Q: What is the target, and where does the binder sit?

A: The target is TraJ, a transcriptional regulator of conjugal transfer. Its site is a largely helical surface, rich in leucine and isoleucine and edged with charged residues. A 92-residue minibinder lays its second and third helices against it. All structures and changes in binding here come from computation, not measurement.

Q: The target sequence is: MTVSQTRKNSTPIKVYCLPDEKAQIQENAEESGLSVASFIRKVAMGYQVESMVDIEQVVELSRVNADLGRLGGLLKLWLANDPRTVDFSPSLIKTLLAKIESTRQELRNIMDRILDK

The starting binder is: SIDEVLRALGRAERRSPDEHLRQLFKFLRRMLRTVKKFLGNSPEGREFARLLKTIFEAAFDLFREYARNHDEISPELIREVERVREMLRRAL

Modelled complex:
């Protein structure tokens, strides 16, 4: 095939709207950061539409993931070499480390799902 | 409410005599602020809150064991952390 399929090569779907219906659709698309055409297509196909808030949420989750990494590093130092932590329970430190690592993986999965919507 | 938990964690941080404990509480506060931003009906926000709850529970267990072996940790701080733990279980 020498011609790629594009949306402009297809017959459009025509939708008649009352003025207030059109304004509401335009507002919803703007809130999602999408063109009106893209917004309508995604919603009609059953996709969940991302908002600008979703992108900000991914940035905040990324910051939490970095903080968990730093806390994990600190806990490894506490476990191995910090004399102030000789009375810490190694099993409780290891439990927290394991929870941190599994949480970091799950946060990555959440962020990927938000971005792939 | 999450705001009450955040204020209580702030008090726990200020009452902590140990730099490592202050760092721990500071991390917990920062993460909880992010949960507050996601608090609502979002499935992703609820999933994040559940994950964070498990981190908090493990951190509070570690604190309780540390406090048992360190008499410089005041009884007031121990009570405050236990209140935070209970409030968090209800809020998340």
């Amino acid at each position: 095939m020498t011609v790629s399929q594009t949306r402009k090569n297809s017959t459009p779907i025509k939708v008649y709207c009352l003025p207030d219906e059109k304004a509401q659709i335009q507002e919803n698309a703007e809130e999602s950061g999408l063109s009106v055409a893209s917004f309508i297509r995604k919603v009609a196909m059953g996709y969940q539409v991302e908002s600008m808030v979703d992108i900000e949420q991914v940035v905040e989750l990324s910051r939490v993931n970095a903080d968990l990494g730093r806390l994990g590093g600190l806990l490894k130092l506490w476990l191995a070499n910090d004399p102030r932590t000789v009375d810490f329970s190694p099993s409780l430190i290891k439990t927290l480390l394991a929870k941190i690592e599994s949480t970091r993986q799950e946060l990555r999965n959440i962020m990927d799902r938000i971005l792939d919507k | 409410s999450i705001d009450e938990v955040l204020r209580a964690l702030g008090r726990a941080e200020r009452r902590s005599p140990d730099e490592h404990l202050r760092q721990l509480f500071k991390f917990l506060r920062r993460m909880l602020r992010t949960v507050k931003k996601f608090l609502g009906n979002s499935p992703e926000g609820r999933e994040f809150a559940r994950l964070l709850k498990t981190i908090f529970e493990a951190a509070f267990d570690l604190f309780r064991e540390y406090a048992r072996n360190h008499d410089e940790i005041s009884p007031e701080l121990i009570r405050e952390v236990e209140r935070v733990r209970e409030m968090l279980r209800r809020a998340l």

Each round edits the template, the best binder so far. What happens with L9I, E13M and E44Y?

A: Binder Leu9 and Glu13, in helix 1, make no steady target contact, while loop residue Glu44 rests against target Ile110 and Ile114. The result is superior by the score and becomes the template. Tyr44 meets the same isoleucines, and its ring probably suits them better than a carboxylate, although no edit is isolated. Binder Ser42 also gains a hydrogen bond to target Gln57.

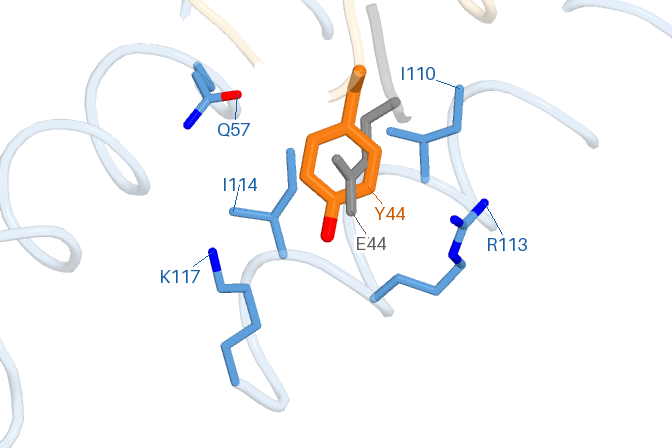
E44Y near target Ile110 and Ile114, with the old side chain gray, the new one orange and target residues blue. In every panel, a dashed line is a polar contact in that particular model; the description keeps to bonds found in a majority of the models.

Q: What about I55V, A58T and E65L, in helix 3?

A: Ile55 touches target Leu68, Lys99, Ile100 and Thr103, Ala58 meets Leu96 and Lys99, and Glu65 meets Leu92. This design is inferior by the score and is dropped. Val55 loses Lys99 and Ile100, Thr58 loses Lys99, and Leu65 shifts to target Phe88. Thinner packing along this helix may be the cost.

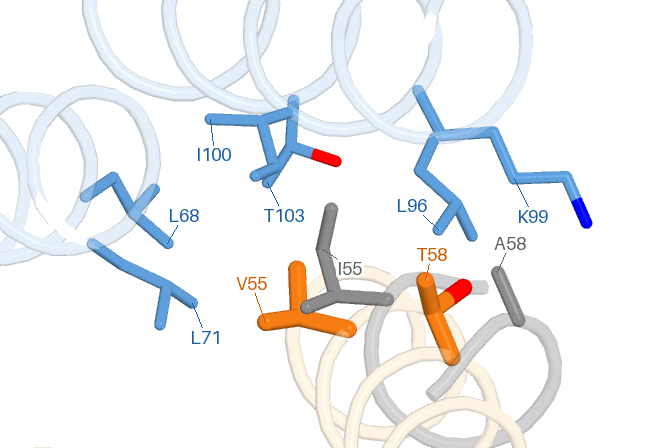
I55V and A58T with target Leu68, Leu96, Lys99, Ile100 and Thr103.

Q: And I55V paired with L52V?

A: Leu52, also in helix 3, touches target Val64, and Ile55 has the contacts just described. The pair is about level by the score, so the template stays. Val52 has no steady contact, and Val55 again keeps only Leu68 and Thr103. This suggests that the previous decline owes more to A58T, E65L or the combination than to I55V alone.

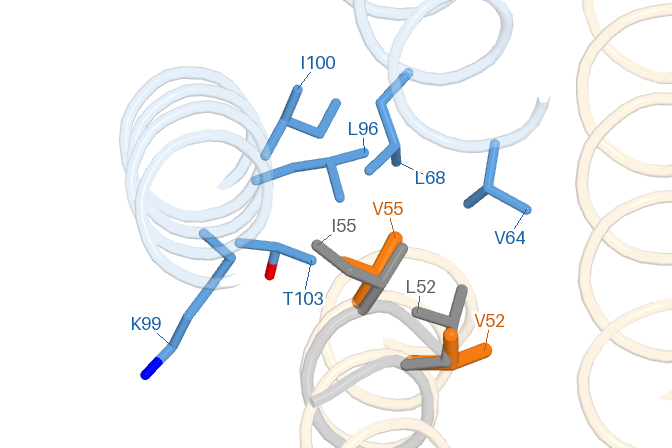
I55V and L52V with target Val64, Leu68, Ile100 and Thr103.

Q: How do L24D, M31S and A58L fare?

A: In helix 2, Leu24 lies against target Leu71, and Met31 against Val64 and Leu68. Ala58 meets target Leu96 and Lys99. By the score, the variant is far inferior and is discarded. Asp24 and Ser31 only graze Leu71 and Val64 respectively, while Leu58 adds target Thr95. Short polar side chains probably cover this hydrophobic patch poorly.

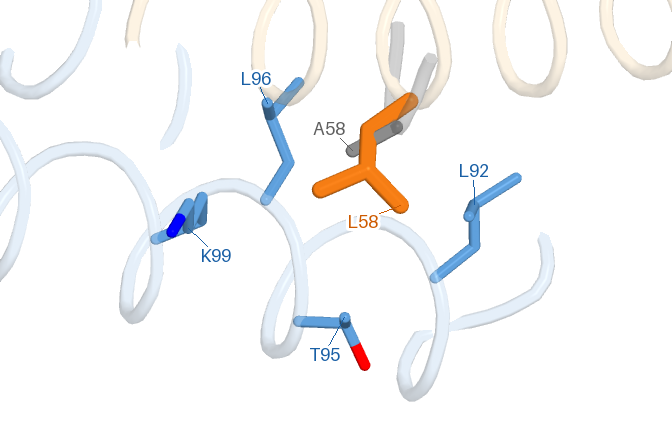
A58L with target Leu92, Thr95, Leu96 and Lys99.

Q: What comes of H20F and Q23L, in helix 2?

A: His20 hydrogen-bonds to target Trp78 and also touches Arg84 and Phe88, while Gln23 meets target Leu74. The score is essentially unchanged, and neither edit is kept. Phe20 lies against target Leu74, Leu75 and Trp78, and Leu23 retains Leu74. New nonpolar packing may offset the lost hydrogen bond.

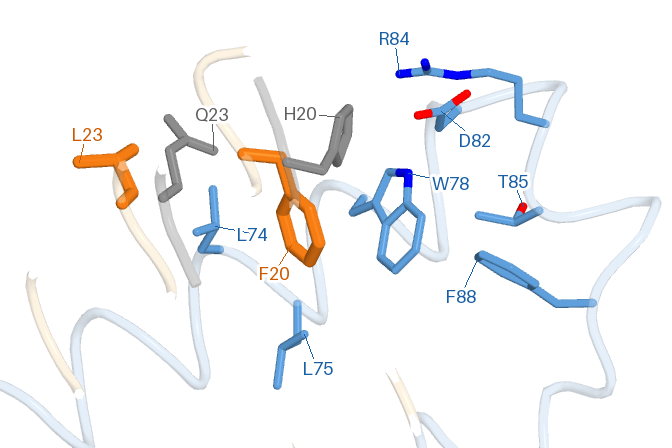
H20F and Q23L with target Leu74, Leu75, Trp78 and Phe88.

Q: What about V5I and L52F?

A: Val5, in helix 1, has no steady target contact, and Leu52 touches target Val64. This pair is superior by the score, and both edits enter the template. Neither new residue touches the target steadily, so direct contacts do not explain the gain. Binder Leu51 now reaches target Thr103 and Leu107, and binder Thr54 reaches Lys99, though other contacts go, including the hydrogen bond to Trp78. The helices may settle differently.

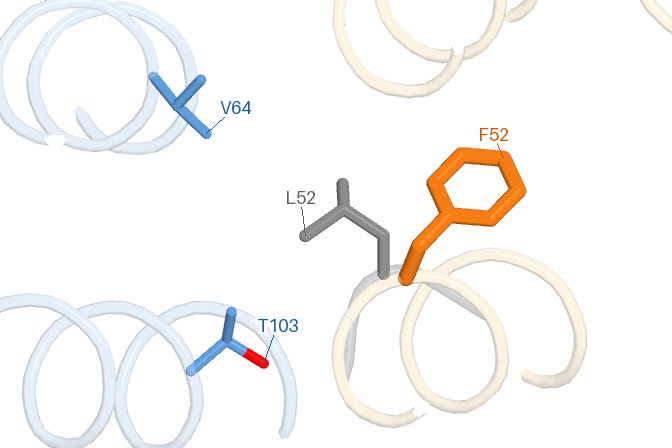
L52F with target Val64 and Thr103.

Q: How does H20F do alongside M31K?

A: His20 now rests on target Trp78 and Phe88, and Met31 on Val64 and Leu68. The design is far inferior by the score, leaving the template in place. Phe20 meets target Leu75 and Trp78, while Lys31 trades its hydrophobic contacts for a salt bridge with target Asp67. Since H20F is tolerated in an earlier combination, the lysine is the likelier cause.

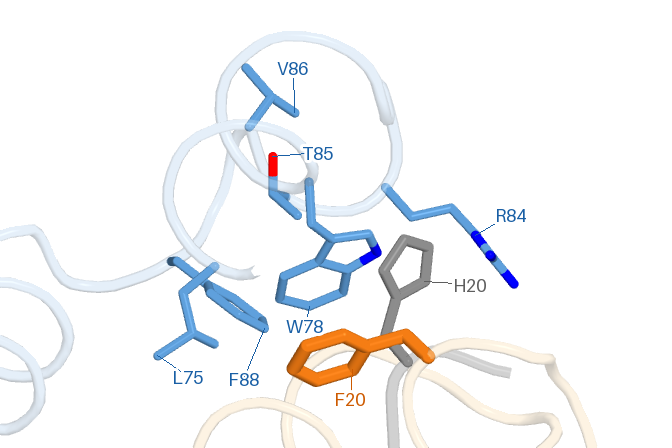
H20F with target Leu75, Trp78 and Phe88.

Q: And M31K with N69R?

A: Met31 covers target Val64 and Leu68, while Asn69, in helix 3, has no steady partner. This too is far inferior by the score and is dropped. Lys31 forms a salt bridge with target Asp67, and Arg69 with target Asp87. Binder Leu24 loses Leu71, however, and binder Phe27 loses target Arg70 and Leu74. The charge pairs apparently cannot replace that packing.

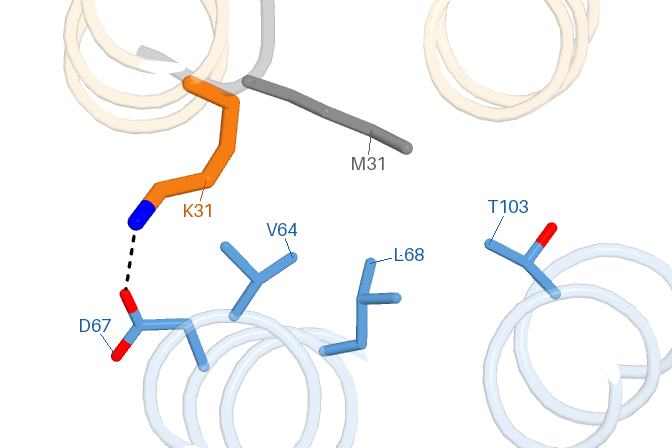
M31K with target Val64, Asp67 and Leu68.

Q: What if M31K comes with P43E?

A: Met31 has the same partners, and loop residue Pro43 only brushes target Gln57. The variant is inferior by the score, so the template holds. Glu43 has no steady contact. Lys31 keeps Val64 and pairs with Asp67 but loses Leu68, and binder Arg30 loses its own bridge to Asp67. The lysine may merely displace an existing charge pair while disturbing the packing.

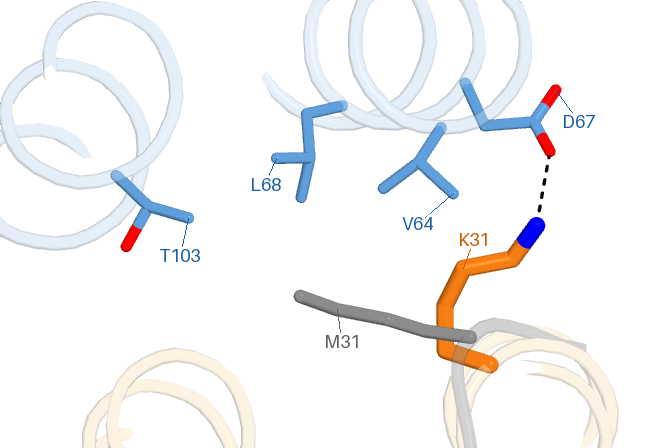
M31K beside target Val64, Asp67, Leu68 and Thr103.

Q: What do R15E, F38Y and N69R do?

A: Arg15, in helix 1, and Asn69 lack steady target contacts. Phe38, in helix 2, nestles among target Met52, Gln57, Glu60 and Leu61. By the score, this set is inferior and is not kept. Glu15 stays off the target and Arg69 pairs with Asp87, but Tyr38 retains only Glu60. Its added hydroxyl may fit this partly nonpolar niche badly.

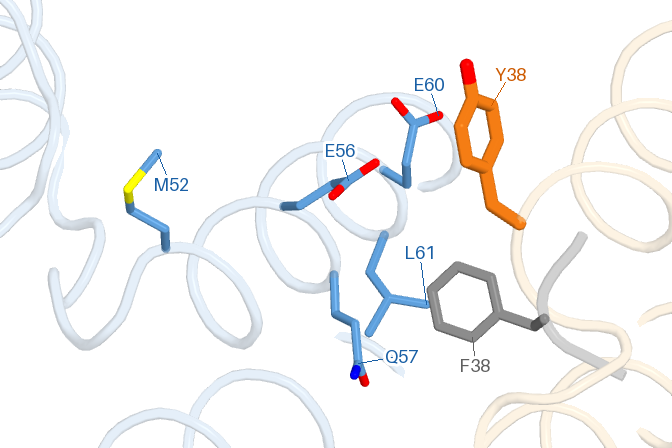
F38Y with target Met52, Gln57, Glu60 and Leu61.

Q: How about R14Q, M31K and N41D?

A: Arg14, in helix 1, has no steady partner, and Met31 covers target Val64 and Leu68. Asn41, ending helix 2, touches target Ser51 and shares a backbone hydrogen bond with Met52. The result is far inferior by the score and is set aside. Gln14 makes no steady contact, Lys31 turns to Asp67, and Asp41 only grazes target Gln57. Losing both hydrophobic cover and the backbone bond probably matters.

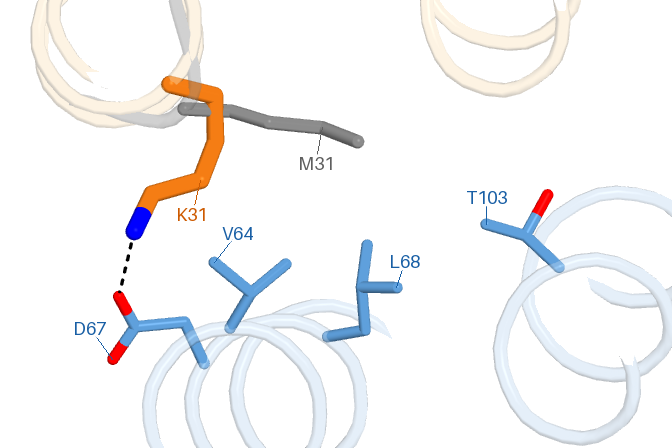
M31K near target Val64, Asp67 and Leu68.

Q: What follows from F38Y, G45A and E65Q?

A: Phe38 occupies its niche, Gly45 in helix 3 has no steady contact, and Glu65 touches target Leu92. This combination is far inferior by the score, and the template stands. Tyr38 hydrogen-bonds to the backbone of target Gln57 but loses Met52. Ala45 gains no partner, while Gln65 bonds to the target backbone at Asp87 and Ser89. These bonds seem not to repay lost packing, including that of binder Leu24 and Met31.

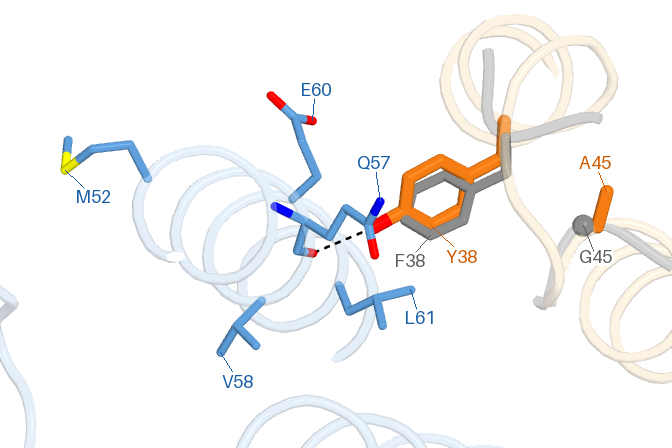
F38Y and G45A with target Met52, Gln57, Glu60 and Leu61.

Q: And F38Y and E65Q with P43E?

A: Phe38 and Glu65 start as before, with Pro43 skimming target Gln57. Again the design is far inferior by the score and is dropped. Tyr38 loses Met52 and Leu61, Glu43 has no steady contact, and Gln65 bonds to the backbone of Ser89. Binder Ser42 loses its hydrogen bond to Gln57, suggesting a disturbed fit around the loop.

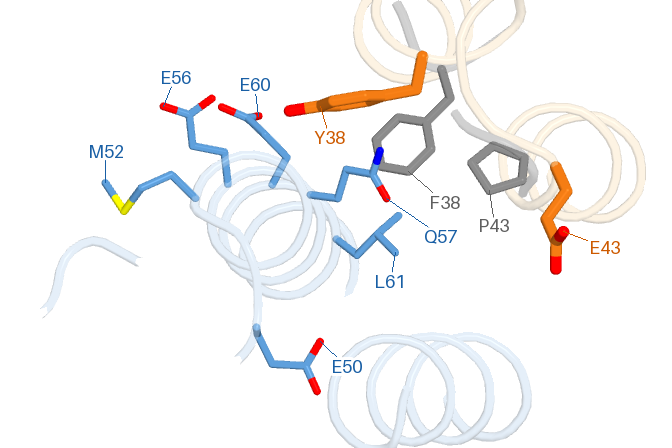
F38Y and P43E with target Met52, Gln57, Glu60 and Leu61.

Q: What happens with H20D, K37M and L51A?

A: His20 touches target Trp78 and Phe88. Lys37, in helix 2, meets target Met52 and forms salt bridges with Glu56 and Glu60. Leu51, in helix 3, lies against target Thr103, Glu106 and Leu107. By the score, the variant is far inferior and is discarded. Asp20 hydrogen-bonds to Trp78 but loses Phe88, Met37 simply touches Glu60, and Ala51 scarcely reaches the target. Lost charge pairing and packing could both contribute.

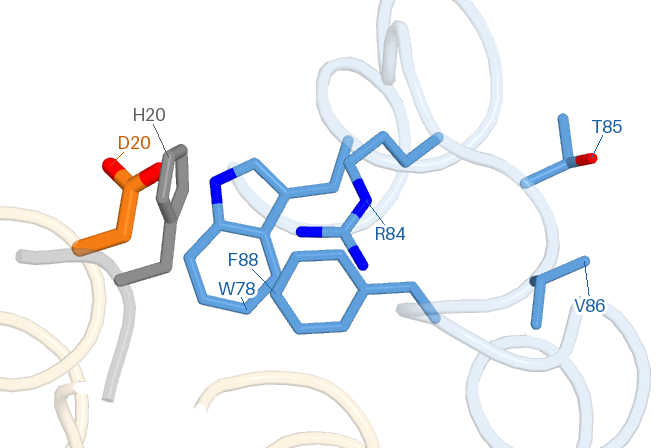
H20D with target Trp78, Arg84 and Phe88.

Q: What about R14Q with F38Y?

A: Arg14 has no steady contact, while Phe38 meets target Met52, Gln57, Glu60 and Leu61. The pair is far inferior by the score, so neither is kept. Gln14 stays off the target, Tyr38 loses Met52, and binder Leu24, Met31 and Leu51 shed hydrophobic contacts. Every Tyr38 variant loses Met52, which points to the hydroxyl, though F38Y never appears alone.

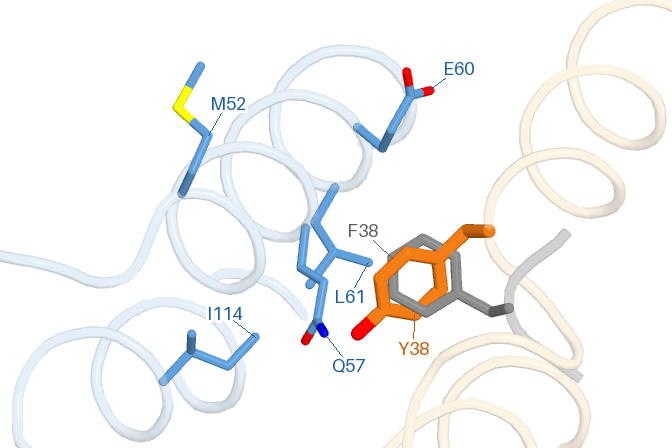
F38Y with target Met52, Gln57, Glu60, Leu61 and Ile114.

Q: How do F27Y, Y44T and L51Q fare?

A: Phe27, in helix 2, spans target Asp67, Arg70, Leu71 and Leu74. Tyr44 covers target Ile110 and Ile114, and Leu51 meets Thr103, Glu106 and Leu107. This design is far inferior by the score and is dropped. Tyr27 loses Leu74, Thr44 only brushes Ile110, and Gln51 hydrogen-bonds to Thr103 but loses Leu107. Each edit gives up hydrophobic contact, a plausible shared cause.

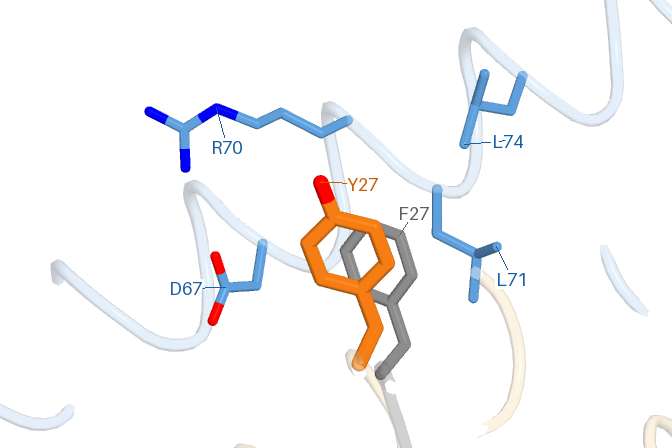
F27Y with target Asp67, Arg70, Leu71 and Leu74.

Q: Which design is best overall?

A: The template from round six, carrying V5I, L9I, E13M, E44Y and L52F, is far superior to the start by the score, and its interface is predicted with confidence.

Its sequence is: SIDEILRAIGRAMRRSPDEHLRQLFKFLRRMLRTVKKFLGNSPYGREFARLFKTIFEAAFDLFREYARNHDEISPELIREVERVREMLRRAL

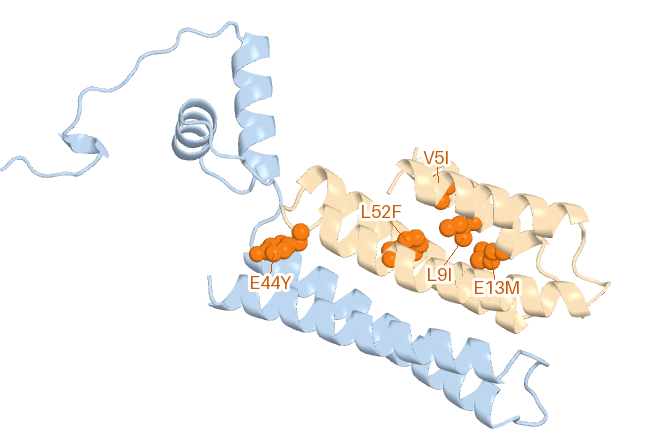
The whole final complex, with the target pale blue, the binder pale orange and side chains that differ from the start as orange spheres.

Q: What does this target want from a binder?

A: The predictions favor a continuous hydrophobic face. On binder helix 2, Leu24, Phe27 and Met31 cover target Val64, Leu68, Leu71 and Leu74, while Phe38 reaches Met52 and Leu61. Binder Phe48, Leu51, Ile55 and Leu62 extend this face along helix 3, and an aromatic residue at loop position 44 appears to suit target Ile110 and Ile114.

At the edges, they favor keeping binder Arg30 and Lys37 opposite the target's acidic residues, along with the hydrogen bonds of binder Asn41 and Ser42. Binder positions 20, 23, 52 and 55 tolerate some nonpolar alternatives. Because edits come in groups, single-position lessons are inferences, but the predictions disfavor lysine or serine at 31, tyrosine at 38, small or polar residues at 24 and 51, and new polar bonds gained at the expense of hydrophobic packing.